The target is small ribosomal subunit protein uS15 from Chlamydia abortus. Its binding site is a mostly helical surface where nonpolar side chains lie among charged and polar ones.

Target sequence: MSLDKGTKEEITKKFQLHEKDTGSADVQIAILTEHITELKEHLKRSPKDQNSRLALLKLVGQRRKLLEYLNSTDTERYKNLISRLNLRK

The binder is a nanobody (VHH) that starts as: EVQLVESGGGLVKPGGSLRLSCAASGFAVSKHPMFWFRQAPGKEREFVSAILVSGITFYADSVKGRFTISRDNAKNSLYLQMNSLRAEDTAVYYCVTLQFEGFRHYYYWGQGTLVTVSS

Computed backbone of the complex, before any changes:
């Protein structure tokens, strides 16, 4: 889907987060981390929102897979990212 | 309504500098991840830089040390300072934001501003 084709109509509803859209694995992990934080804050305010709870689980799983990939392919970049995002493994 | 309007593109000689601006409306640049992407003629879009809500920045390897992303919350604007420009930096540069709603996410793109690096 091209943004040239009527992007005024919530075109991003047709796109899911794609690993190639944001470059390297570390950028994707950082984006997921911010999305996860937002969902956790939302769930504090709306603890019975089951759709958001399911989304949180999906995002956590996606981030875990990317972290494992980054650690296996570039351990120094992984360590730097963990430090920058204040993640503990 | 989310809108992103880029400006500051133009013709510049190799080694020169340009500063791109992106005026945002309909949302606060401080509350959403912001990006610069670029697309050279006949090539796919490529990631250039990002600044996240936390303020953490990222750069493509090809631009590290030469480009600096920043934002001005008071002016609701995103910037890209481009130094030591090279011919391969010639492209249309796009301002992009990613917005989350539940598990859904939205990418919003500006119209682009052309940067030409030529002797």
């Amino acid at each position: 889907m091209s943004l040239d084709k009527g992007t005024k109509e919530e075109i991003t509803k047709k796109f899911q987060l794609h690993e190639k859209d944001t470059g390297s694995a570390d950028v994707q992990i950082a984006i997921l981390t911010e999305h996860i934080t937002e969902l956790k804050e939302h769930l504090k305010r709306s603890p019975k929102d089951q759709n958001s709870r399911l989304a949180l689980l999906k995002l956590v799983g996606q981030r875990r897979k990317l972290l494992e990939y980054l650690n296996s392919t570039d351990t120094e970049r992984y360590k730097n990212l963990i430090s920058r995002l204040n993640l503990r493994k | 309504e989310v809108q992103l309007v880029e400006s500051g593109g133009g013709l510049v000689k190799p080694g020169g500098s340009l500063r791109l601006s992106c005026a945002a409306s309909g949302f606060a640049v401080s509350k959403h991840p912001m990006f610069w992407f670029r697309q050279a003629p006949g090539k796919e879009r490529e990631f250039v830089s990002a600044i996240l809500v936390s303020g953490i920045t990222f750069y493509a390897d090809s631009v590290k040390g030469r480009f600096t992303i920043s934002r001005d919350n008071a002016k609701n604007s995103l910037y890209l300072q481009m130094n030591s420009l090279r011919a391969e930096d010639t492209a249309v540069y796009y301002c992009v934001t990613l917005q989350f709603e539940g598990f859904r996410h939205y990418y919003y793109w500006g119209q682009g501003t052309l940067v030409t690096v030529s002797s």

All effects on binding are inferred from computed structures, and neither those effects nor the structures have been checked by experiment. Residues are numbered sequentially along each chain, not by an antibody scheme. Every mutation is in the binder, and each variant is compared with the parent sequence, meaning the best design so far.

What does L52N+V53Y in CDR2 do?

Result: Predicted affinity decreases sharply. In the parent sequence, L52 rests against target A30 and E34, while V53 touches E34 and hydrogen-bonds to it through the backbone. The variant cannot be placed reliably, so neither mutation can be singled out.

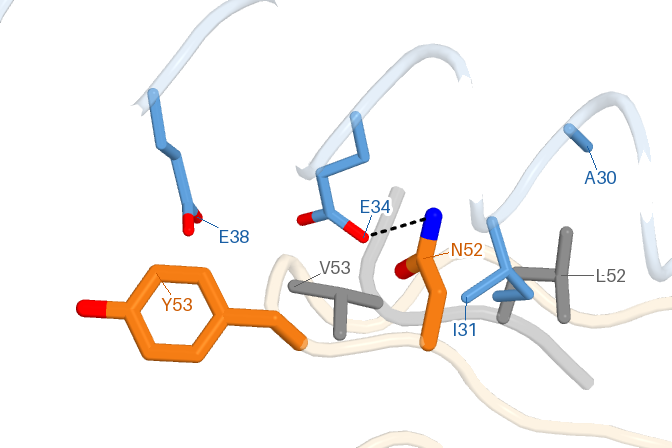
L52N+V53Y near target A30, I31, E34 and E38, with old side chains gray, new ones orange and target residues blue. The close-ups each come from a single predicted structure, whose polar contacts are dashed; some don't hold up in repeat predictions, and the text doesn't count them.

How does F100E+Y107H in CDR3 compare?

Result: Computed binding probably goes down. F100 lies across target I31, H35 and E38, whereas E100 reaches only H35, forming a hydrogen bond. In a different pose, H107 trades target L17 and T22 for I11 and a backbone hydrogen bond with E9. Losing aromatic coverage may be costly.

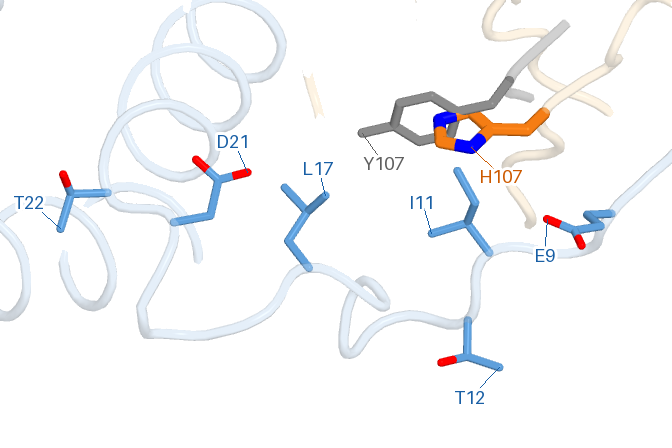
Y107H with target E9, I11, L17 and T22.

What follows from V53I+Y106I, in CDR2 and CDR3?

Result: Predicted binding is reduced. I53 keeps valine's contacts with target E34, and I106 meets target E10 where tyrosine had no stable partner. The pose shifts, separating binder F35, F47 and T57 from target I31, V27 and R84, respectively, which may outweigh the contacts gained.

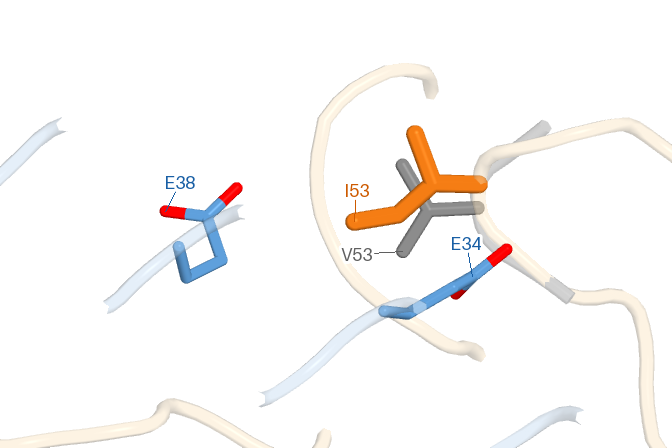
V53I beside target E34 and E38.

What is the effect of F35N in CDR1?

Result: Predicted binding is essentially unchanged. The ring's contact with target I31 disappears, and asparagine only grazes target F15. The binder resettles, and new contacts, including a salt bridge from its E101 to target K5, may compensate. The mutation is not kept.

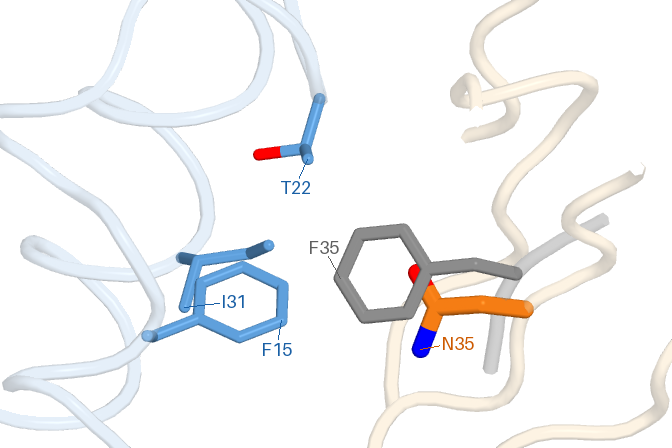
F35N with target F15, T22 and I31.

How does Y106I fare alone?

Result: Computed binding stays about level, so the starting design remains the parent sequence. I106 again reaches target E10 in a shifted pose, while binder S54 loses a hydrogen bond to target E34. The earlier decline therefore seems to involve V53I, alone or in combination.

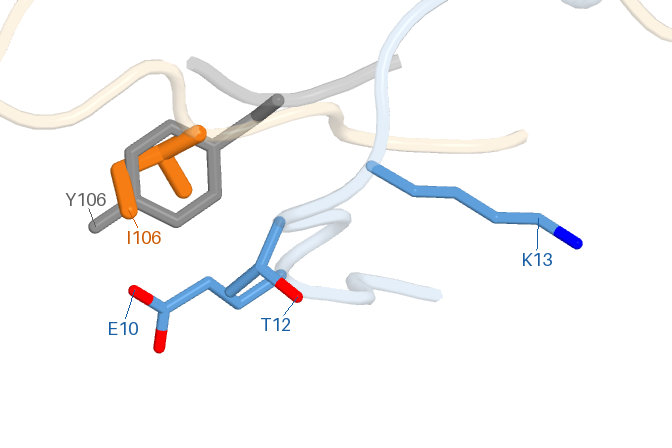
Y106I near target E10, T12 and K13.

What happens with L52M+H105R, in CDR2 and CDR3?

Result: Predicted affinity increases, and this variant becomes the parent sequence. M52 preserves leucine's contacts with target A30 and E34. Where H105 touched target loop residue L17, the longer arginine lies along helical I31, L32 and H35 and hydrogen-bonds to H35. That reach is a plausible explanation, although neither mutation is tested alone.

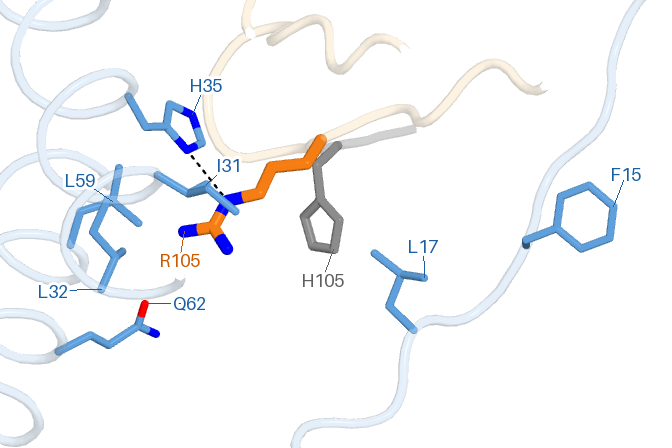
H105R among target L17, I31, L32 and H35.

Where does S54R+Y107L, in CDR2 and CDR3, rank?

Result: It is about equal by the score and is not adopted. Position 54 swaps a backbone hydrogen bond to target E34 for a bond to the backbone of target L85. L107 leaves target L17 for I11, F15 and a backbone bond with E9. Gains and losses in the shifted pose appear to cancel.

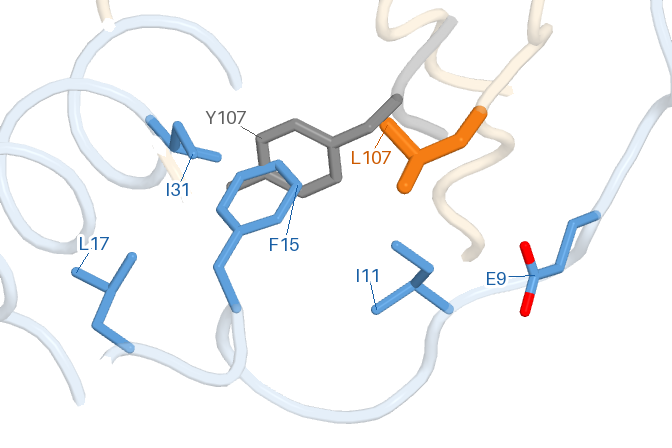
Y107L with target E9, I11, F15 and L17.

How does binding respond to F58Q+L98I, in CDR2 and CDR3?

Result: The pair is predicted to diminish binding greatly. F58 nestles against target D26, V27, A30 and L81, a largely nonpolar patch that glutamine only skims. I98 retains leucine's contact with target I31. The missing ring is the likelier cause, but the mutations come together and the pose also moves.

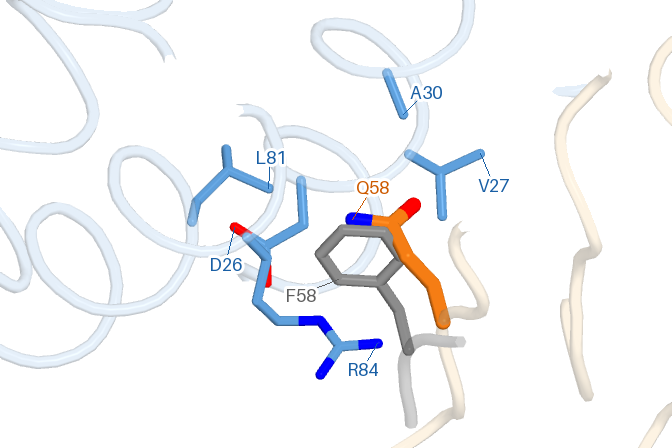
F58Q facing target D26, V27, A30, L81 and R84.

What does F103P+Y106V in CDR3 do?

Result: Computed binding goes up slightly, and both mutations are carried forward. F103 leaned on target A55, K58 and L59, while proline merely brushes H35 and A55. V106 gives up tyrosine's contact with target K14. These thinner contacts do not explain the gain, though proline might steady the loop.

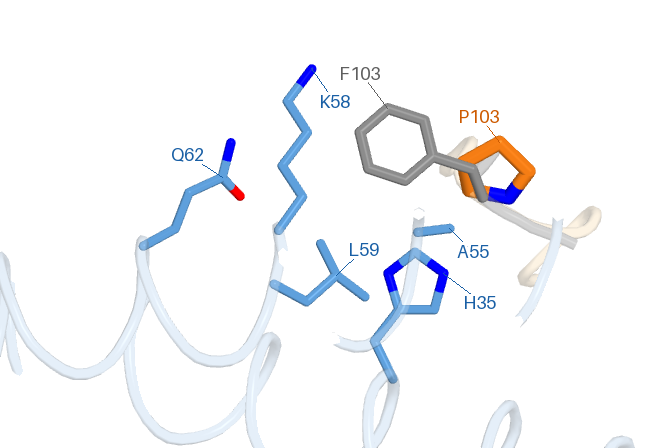
F103P near target H35, A55, K58 and L59.

What does V53I do on its own in this parent sequence?

Result: Predicted binding is slightly improved, and I53 is retained. Like valine, it touches target E34 and bonds to it through the backbone. Binder R105 meanwhile loses its contact with target I31 and its hydrogen bond to H35, so the contacts offer no clear reason. The contrast with V53I+Y106I suggests that the surrounding sequence matters.

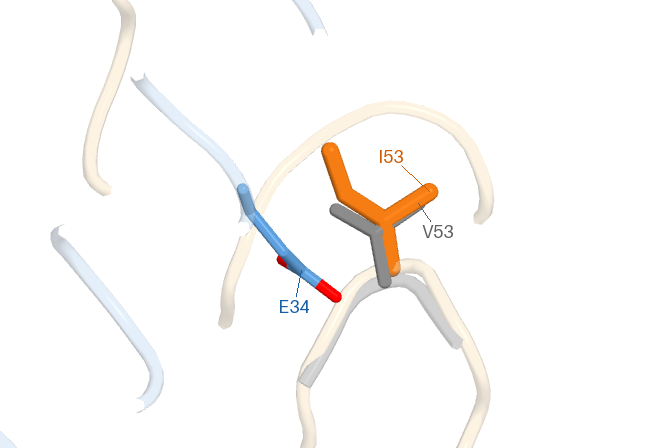
V53I next to target E34.

How does M52T+S54L in CDR2 compare?

Result: Predicted affinity hardly moves, and the parent sequence stands. M52 spans target A30, I31 and E34, whereas threonine contacts only E34 but adds a hydrogen bond to it. L54 keeps serine's backbone bond to E34 and loses the side-chain one. In the shifted pose, one hydroxyl may substitute for the other.

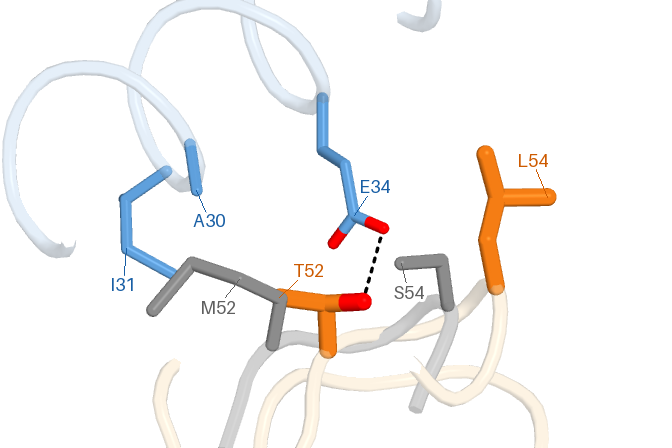
M52T+S54L with target A30, I31 and E34.

What about M52H+T57W in the same loop?

Result: This variant is far inferior by the score. H52 bonds to the backbone of target A30 but leaves I31, and W57 keeps the backbone bond to target R84 while adding contact with it. Binder I53 and S54 both lose their hydrogen bonds to target E34, suggesting that one or both new rings unsettle the loop.

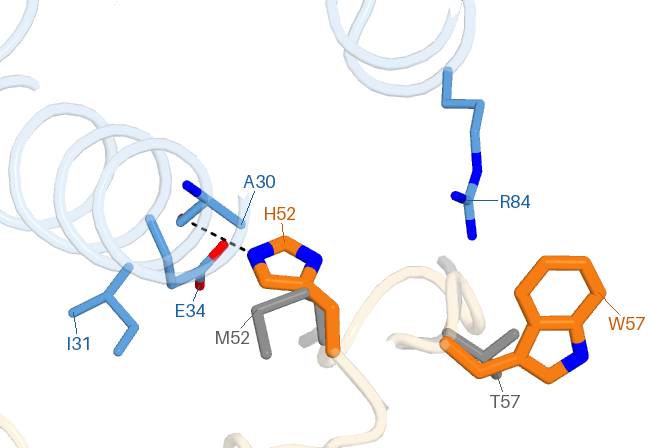
M52H+T57W with target A30, I31, E34 and R84.

What is the effect of G102Y in CDR3?

Result: Computed binding is much the same, so glycine stays. Its backbone hydrogen bond to target H35 gives way to tyrosine contacts with target E38, L39 and H42, including a hydrogen bond to E38. Losses elsewhere, at target L17 and E34, may offset the added surface.

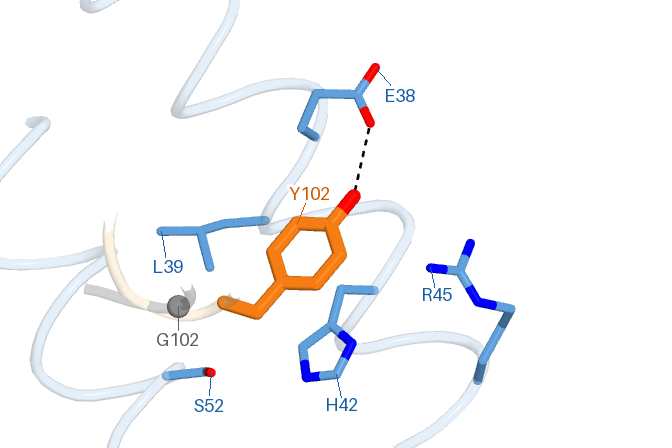
G102Y near target E38, L39 and H42.

How does F58Y in CDR2 fare?

Result: Predicted affinity decreases. Tyrosine covers the same target D26, V27, A30 and L81 and also reaches R84, while binder S54 loses a hydrogen bond to target E34. Since only a hydroxyl is added, the patch seems to prefer a wholly nonpolar ring.

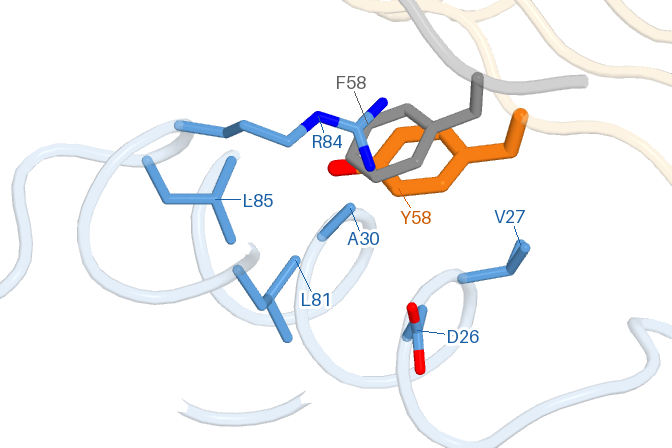
F58Y facing target D26, V27, A30, L81 and R84.

What follows from R104S in CDR3?

Result: Predicted binding is effectively unchanged, and the mutation is left out. Arginine and serine each make only glancing contact with target H35, so this side chain probably contributes little.

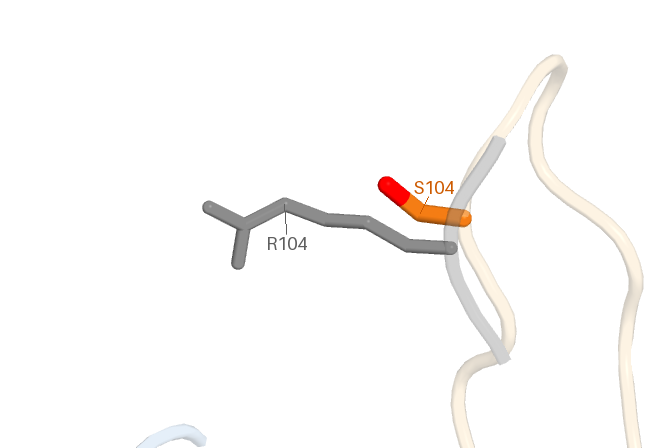
R104S, with no target residue near enough to be drawn.

The best design overall carries L52M+V53I+F103P+H105R+Y106V. Its predicted binding is greatly improved over the start, and its interface is modeled with confidence.

Final sequence: EVQLVESGGGLVKPGGSLRLSCAASGFAVSKHPMFWFRQAPGKEREFVSAIMISGITFYADSVKGRFTISRDNAKNSLYLQMNSLRAEDTAVYYCVTLQFEGPRRVYYWGQGTLVTVSS

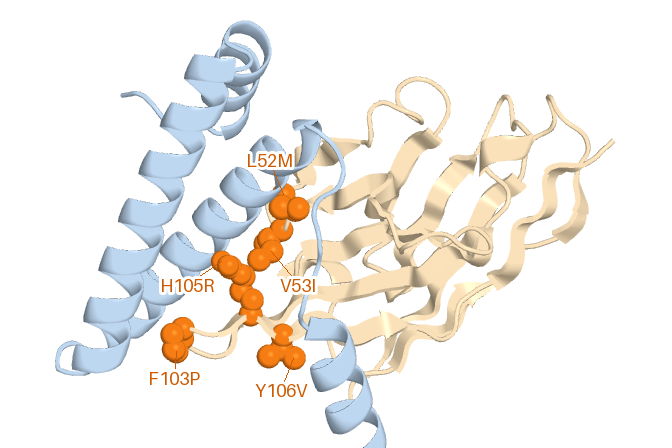
The final complex, with the target pale blue, the binder pale orange and side chains that differ from the start as orange spheres.

Against this target, the predictions favor phenylalanine at binder position 58, on the patch around target V27, A30 and L81, with binder I56 and T57 holding target R84. They also favor a CDR2 that hydrogen-bonds to target E34 through the backbone at 53 and 54. Methionine at 52 and isoleucine at 53 suit that arrangement, although threonine at 52 is tolerated alongside leucine at 54.

In CDR3, the preferred design places aliphatic L98 on target I31, and aromatic F100 and long R105 against target H35. The arginine is supported only together with M52, and the small benefit of P103 and V106 is likewise shared. Binder positions 35, 102 and 104 each accept a very different side chain with little predicted effect.

The models argue against polar groups at 58, against the pairs N52 with Y53 and H52 with W57, and probably against E100 with H107. Extra contacts alone do not reliably raise predicted affinity, so each gain needs weighing against what the rest of the interface gives up.